Scientist: The target is a STAS/SEC14 domain-containing protein, with this sequence: MITHKILTDEAVVVVIPNGPLTETDFVQLTADVDAWLATHQSLNGLLIYTKTFPGWEDFDGLLEHIKFVKDHHQKIGKVALVSDSKLATIAPRLAKHFIEAQIKTFGYDHYGSALAWLDS

The starting minibinder is: NKSDEKYITLAFQYVLSSDDLIAEFDEYFNEFNEEQAKRFKKLLEKSLKKILKANGIKKDSKKYKRVMKKFYKFMNSYEKKDLFRILAFIV

This is the structural model for those sequences.
């Protein structure tokens, strides 16, 4: 389960998990991101705001997550991981070899700093 | 069929939620190479086998073989880089 919002002035998608991730979560996120991209060439940033790793409800959620990333990673300039999870602390080192986006991790209490970085 | 795939999903969650497995993963994945891909797949495979055992699914059973076949099909359906890209978006 996710809540998401596009900050139009910043061209930033904010994603807030509220529980295990589902196929519907990513279908909905994809629809809104694709609608944005239909009138803009890219997103400035993606902010993932979660205290801990939410996991997936089922395999269809995992598959749709992979599809979302595969289809959109080249269209996003920066990714802010705003989380206290151990996974978030290593993700930038691993992912930098496979995506062109800049990736940075912020502590869960540092939402404002993350948003400022995405806007820079 | 969907009940079979839940074990694959749990294997990903187990690896990505375990501080010890994440630390092992991080130590070996400072640079991209074929060894990184093999170690990640091996961690997932090991975790899946543990999960199947914990659920009473015996190694020689039809269900065990079916789940493992689906796991290898899944891992072979994606380029290695696609699986690693998800790490930047997973948190």
């Amino acid at each position: 389960m996710i809540t998401h919002k596009i900050l139009t002035d910043e061209a930033v998608v904010v994603v807030i998990p509220n529980g295990p991730l589902t196929e519907t979560d990513f279908v909905q996120l994809t629809a809104d991101v694709d609608a944005w991209l239909a009138t803009h060439q890219s997103l400035n940033g993606l902010l993932i705001y979660t205290k801990t790793f939410p996991g997936w409800e089922d395999f269809d959620g995992l598959l749709e997550h992979i599809k979302f990333v595969k289809d959109h990673h080249q269209k996003i300039g920066k990714v802010a991981l705003v989380s206290d999870s151990k996974l978030a602390t290593i993700a930038p080192r691993l992912a930098k070899h496979f995506i062109e986006a800049q990736i940075k991790t912020f502590g869960y209490d540092h939402y404002g700093s993350a948003l400022a970085w995405l806007d820079s | 069929n969907k009940s079979d795939e839940k074990y694959i999903t749990l294997a990903f969650q187990y690896v990505l939620s375990s501080d010890d497995l994440i630390a092992e993963f991080d130590e070996y994945f400072n640079e991209f190479n074929e060894e990184q891909a093999k170690r990640f797949k091996k961690l997932l495979e090991k975790s899946l086998k543990k999960i199947l055992k914990a659920n009473g699914i015996k190694k020689d059973s039809k269900k065990y073989k079916r789940v493992m076949k689906k796991f290898y099909k899944f891992m072979n359906s994606y380029e290695k880089k696609d699986l690693f890209r998800i790490l930047a978006f997973i948190v």

Colleague: All structures and outcomes here are computed, and none has been confirmed by experiment.

Scientist: What does A88G do in the binder?

Colleague: It scores level with the starting design, which remains the incumbent. A88, in binder helix 5, rests against target I103, while glycine only grazes that residue and its hydrophobic neighbors. The methyl group seems dispensable.

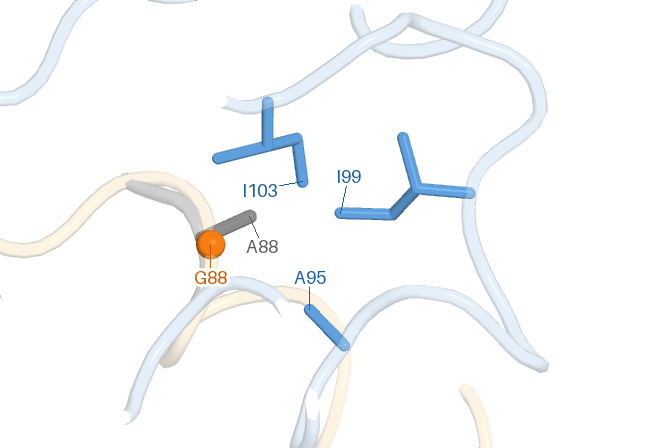
A88G near target A95, I99 and I103, with the old side chain gray, the new one orange and target residues blue. The close-ups each come from a single predicted structure, whose polar contacts are dashed; the description keeps to bonds found in a majority of the models.

Scientist: And Q13N, in helix 1?

Colleague: That scores above the start and becomes the incumbent. Q13 packs against target G55 and W56 and hydrogen-bonds to the W56 backbone. Asparagine keeps the bond and the G55 contact but gives up the W56 packing, while binder F74 picks up target L62. A shorter amide may make the same bond with less flexibility to lose.

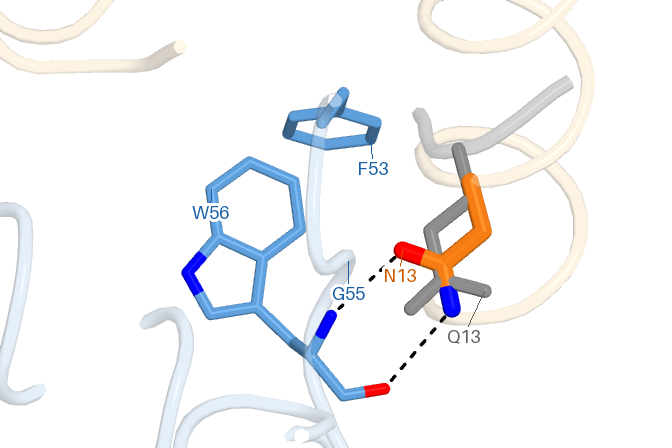
Q13N beside target F53, G55 and W56.

Scientist: How about F89I?

Colleague: It is predicted to be tolerated, with no gain, so the incumbent stands. F89, in helix 5, reaches target L46, V69, H73, V79 and I99, and its backbone hydrogen-bonds to H65. Isoleucine retains only V69 and I99. New packing elsewhere, such as binder L21 against target I90, might compensate.

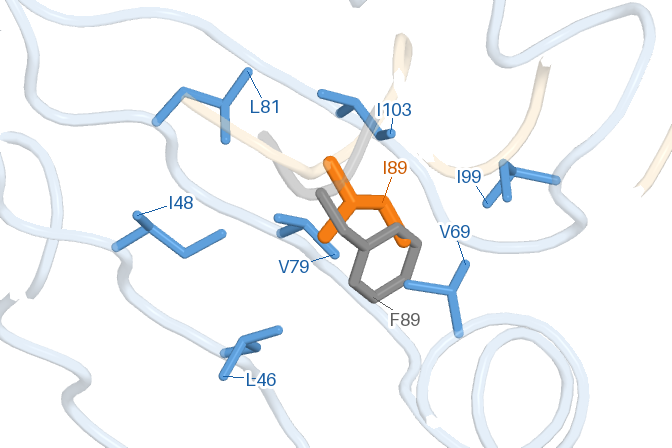
F89I among target L46, I48, V69, V79, L81, I99 and I103.

Scientist: What happens with E5L+R85L?

Colleague: The calculation neither favors nor disfavors the pair, and it is dropped. In helix 1, leucine keeps E5's contact with target F59 and removes a negative charge near target D60. In helix 5, R85's hydrogen bonds to target H73 and the F98 backbone give way to leucine packing against V69, K70 and I99. Opposing effects could be cancelling.

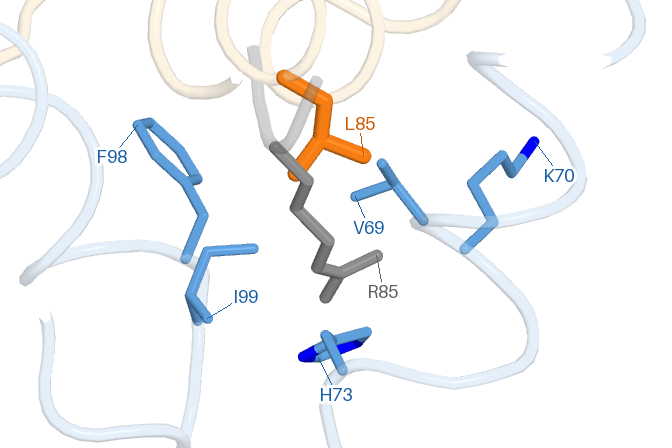
R85L, from the paired variant, with target V69, K70, H73, F98 and I99.

Scientist: Then R85L alone?

Colleague: It also scores about even, leaving the incumbent in place. Leucine now touches just target I99. Since the arginine's hydrogen bonds vanish without an evident cost, they appear optional, perhaps because water competes for the same partners.

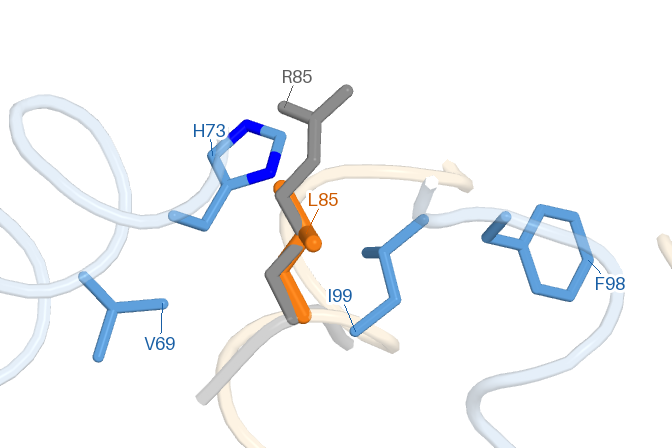
R85L near target V69, H73, F98 and I99.

Scientist: What about V91A, at the binder's C terminus?

Colleague: The variant is predicted to be tolerated but isn't adopted. Valine packs against target I48 and L81. Alanine keeps L81, loses I48 and forms a backbone-to-backbone hydrogen bond with target F53, possibly an even trade.

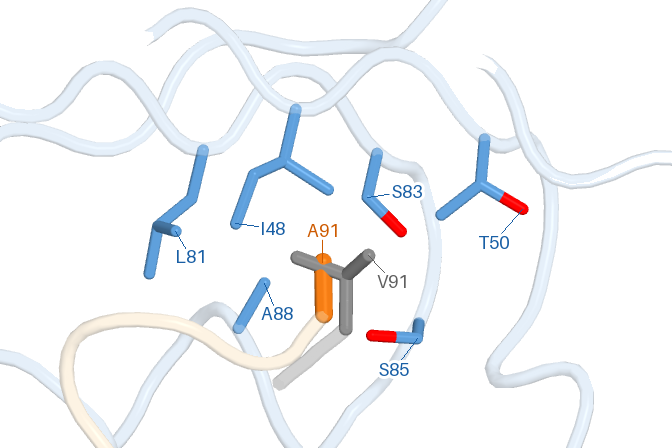
V91A with target I48, T50, L81, S83, S85 and A88.

Scientist: And D26N, in helix 2?

Colleague: It scores alongside the incumbent, which stays. The salt bridge from D26 to target R93 becomes a hydrogen bond from the neutral amide. A polar partner seems sufficient for that arginine.

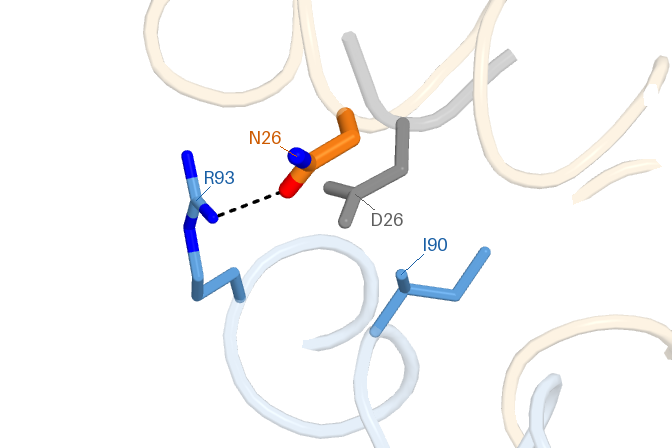
D26N beside target I90 and R93.

Scientist: How does I90F fare?

Colleague: The calculation is indifferent, so isoleucine stays. Binder I90, in the terminal loop, lies against target F53, W56 and L87. Phenylalanine holds F53 and L87 but loses W56. This hydrophobic patch apparently accepts a ring without rewarding the bulk.

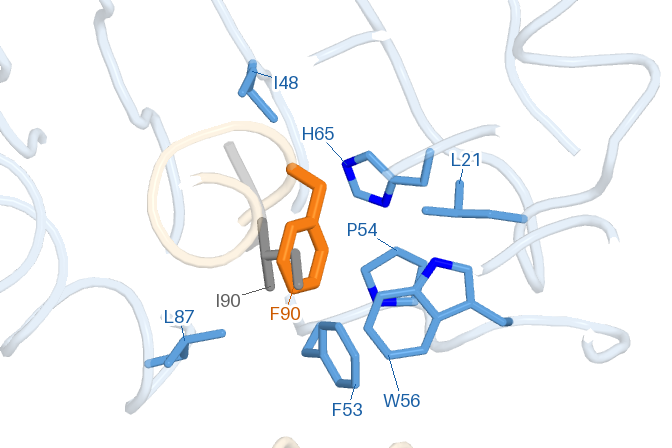
Binder I90F among target L21, I48, F53, P54, W56, H65 and L87.

Scientist: What does F32P do?

Colleague: It is predicted to be tolerated, without displacing the incumbent. F32, in a binder loop, leans on target F98, whereas proline has no lasting contact. The salt bridge from binder D82 to target K70 also disappears, so neither interaction looks essential.

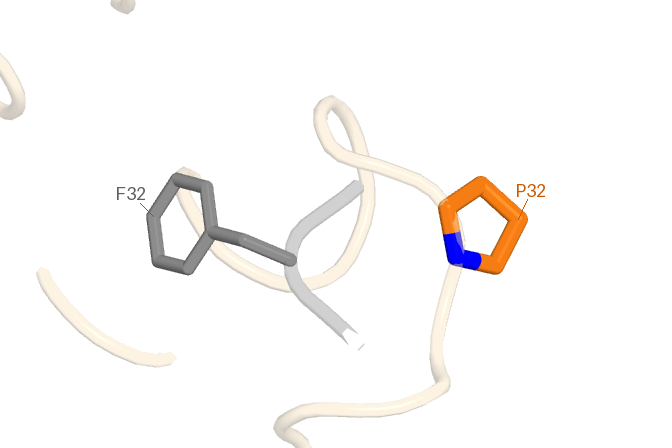
F32P, with the old binder laid onto the new pose and no target residue close enough to draw.

Scientist: And F12W+Y78I?

Colleague: That pair is predicted to be advantageous and joins Q13N in the new incumbent. Tryptophan, in helix 1, packs against target W56 and L62 as phenylalanine did, and its larger ring may cover them better. Loop residue Y78 lay against target L63 and I66, but isoleucine only brushes I66. Binder I86 also gains target V69. Because the changes come together, neither can take the credit alone.

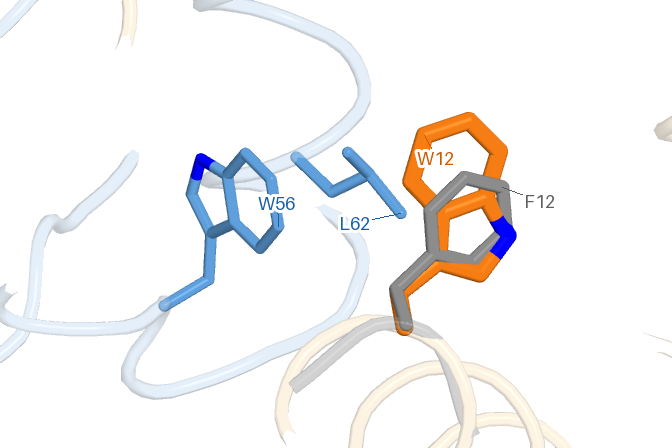
F12W, from the paired variant, against target W56 and L62.

Scientist: What about S17E+I90Q?

Colleague: It scores about the same as the incumbent and isn't kept. Binder position 17 hardly meets the target, skimming F53 as serine and F53 and G55 as glutamate. Glutamine at binder position 90 leaves target F53 and W56, keeps L87 and adds L81. So even a polar side chain is accommodated there, at least in this pair.

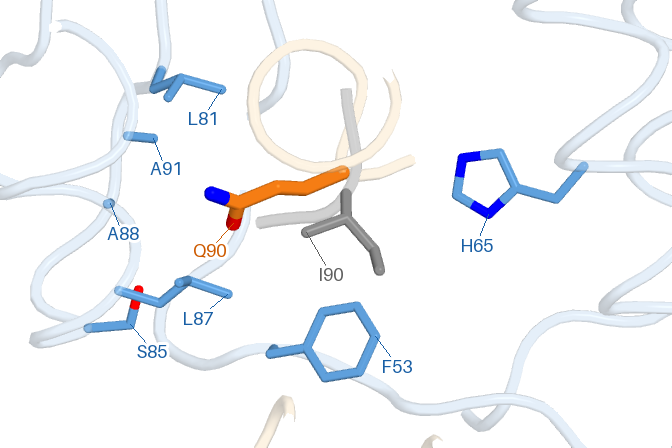
Binder I90Q with target F53, H65, L81, S85, L87, A88 and A91.

Scientist: And E5L by itself?

Colleague: The calculation shows no preference, and E5 stays. Both side chains pack against target F59, and leucine removes the like-charge pairing with target D60. That repulsion is probably weak, perhaps screened by solvent.

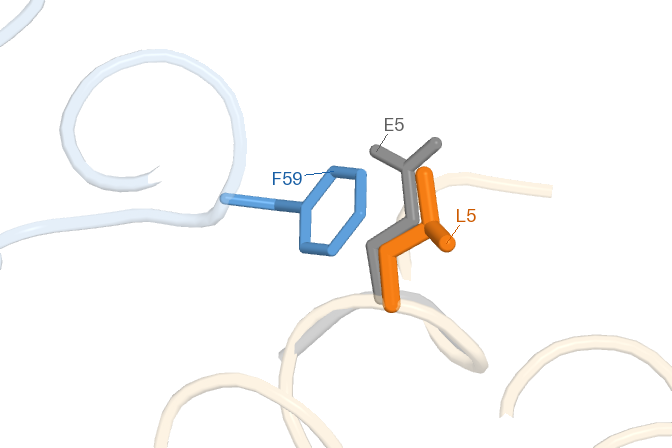
E5L against target F59.

Scientist: How about I86T, in helix 5?

Colleague: It is predicted to be tolerated, and the incumbent holds. Isoleucine spans target H65, I66 and V69, while the smaller, more polar threonine keeps only I66. New contacts from binder N33 to target H97 and F98 may offset the loss.

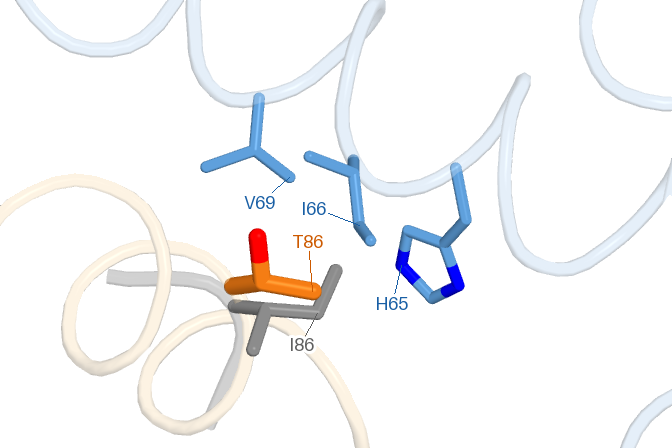
I86T beside target H65, I66 and V69.

Scientist: What happens with W12R?

Colleague: It scores far below the incumbent and is rejected. Tryptophan sits against target W56 and L62, but with arginine the prediction finds no reliable placement for the binder, so new contacts can't be described. Since both phenylalanine and tryptophan fit here, the likely cause is swapping an aromatic ring for a charge on a hydrophobic surface.

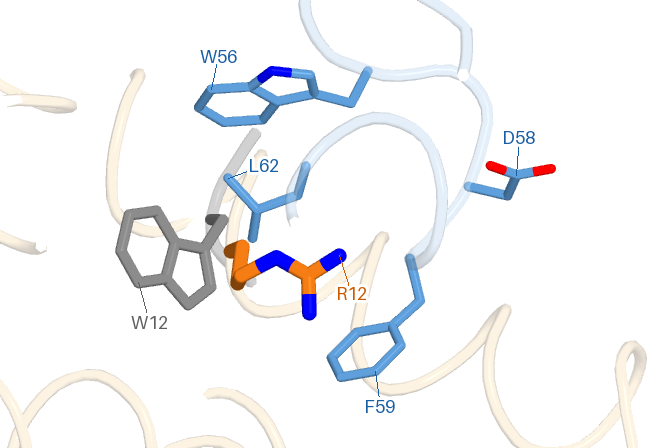
W12R with target W56, D58, F59 and L62.

Scientist: And D82R+I90P?

Colleague: The pair is predicted to be severely damaging and is discarded. The binder shifts position. D82, in helix 5, had a salt bridge to target K70, whereas arginine carries the lysine's own charge and finds no stable partner. Proline at binder position 90 loses target F53, W56 and L87, merely grazing target I90 and A91. Charge repulsion, proline's constrained backbone or both could be responsible.

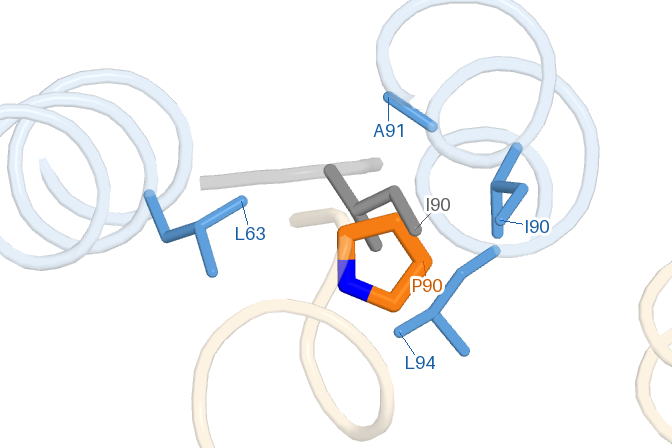
Binder I90P with target L63, I90, A91 and L94, the old binder laid onto the new pose.

Scientist: What does F89Y do?

Colleague: It scores on a par with the incumbent, so F89 remains. Tyrosine preserves the packing against target L46, V69, H73, V79 and I99 and the backbone hydrogen bond to H65. The hydroxyl seems to fit without adding anything.

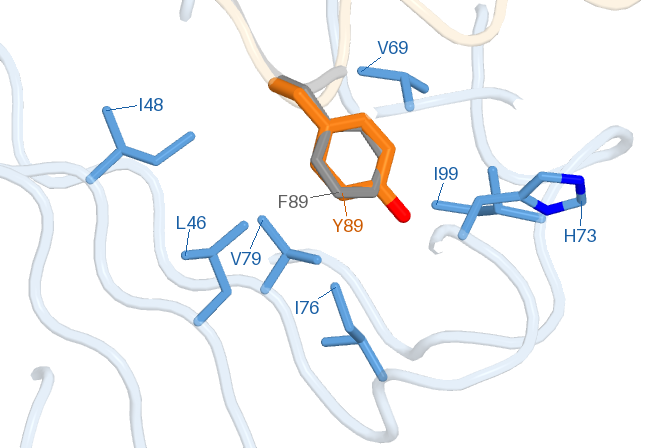
F89Y among target L46, I48, V69, H73, I76, V79 and I99.

Scientist: How about K6N, in helix 1?

Colleague: It is neutral in the calculation and isn't carried forward. Lysine has no persistent target contact, and asparagine only skims target D58 and F59. This position appears too peripheral to matter much.

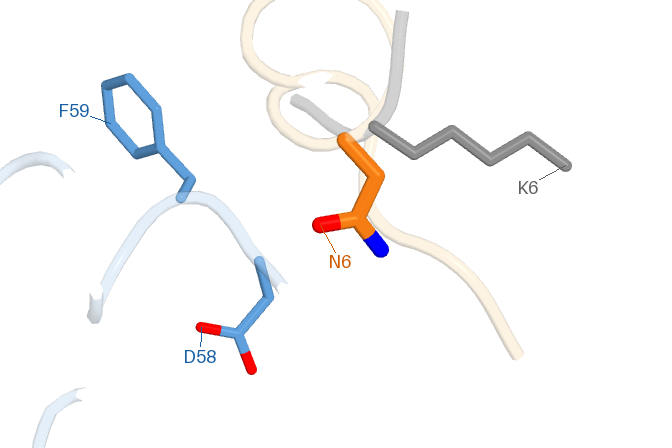
K6N near target D58 and F59.

Scientist: And K6N+I86T together?

Colleague: They score about level with the incumbent, which is retained. Asparagine again brushes target D58 and F59, and threonine again keeps I66 while losing H65 and V69. Each change is tolerated alone, and combining them reveals no added benefit.

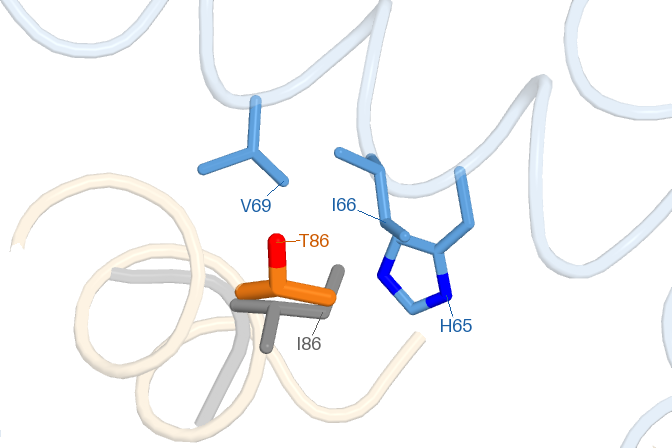
I86T, from the paired variant, with target H65, I66 and V69.

Scientist: Which design comes out best overall?

Colleague: The one carrying F12W+Q13N+Y78I, which scores above the start and has a confidently predicted interface. Its sequence is: NKSDEKYITLAWNYVLSSDDLIAEFDEYFNEFNEEQAKRFKKLLEKSLKKILKANGIKKDSKKYKRVMKKFYKFMNSIEKKDLFRILAFIV

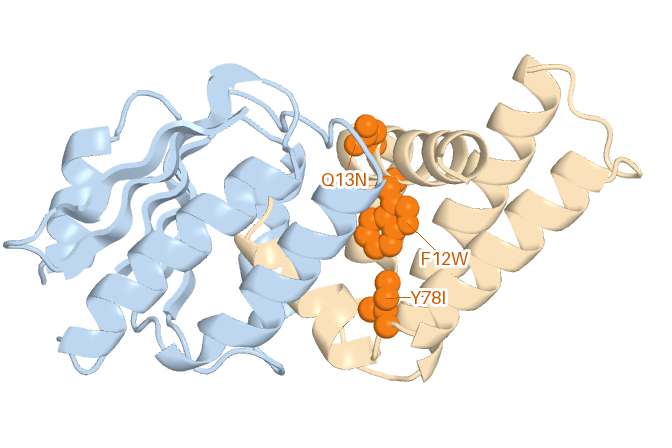
The final complex, with the target pale blue, the binder pale orange and side chains that differ from the start as orange spheres.

Scientist: So what does this target want from a binder?

Colleague: The predictions favor broad hydrophobic coverage with a few polar contacts. The clearest preferences lie in binder helix 1: an aromatic ring at position 12 against target W56 and L62, and a short amide at 13 bonding to the W56 backbone. Isoleucine at 78 is favored alongside W12, though it is untested alone.

Binder I8, L16 and F74 cover target F53, W56, F59 and nearby leucines, while binder I22, F25, F84 and L87 cover the target helix bearing L87, I90 and L94. Their apparent need for hydrophobic side chains rests on contacts only, since none is varied. Binder positions 86 and 89 to 91 also pack against hydrophobic surface but accept a range of sizes. The charges at 5, 26 and 85 can each be removed at little predicted cost.

The predictions argue against arginine at binder position 12, and against combining a positive charge at 82, facing target K70, with proline at 90.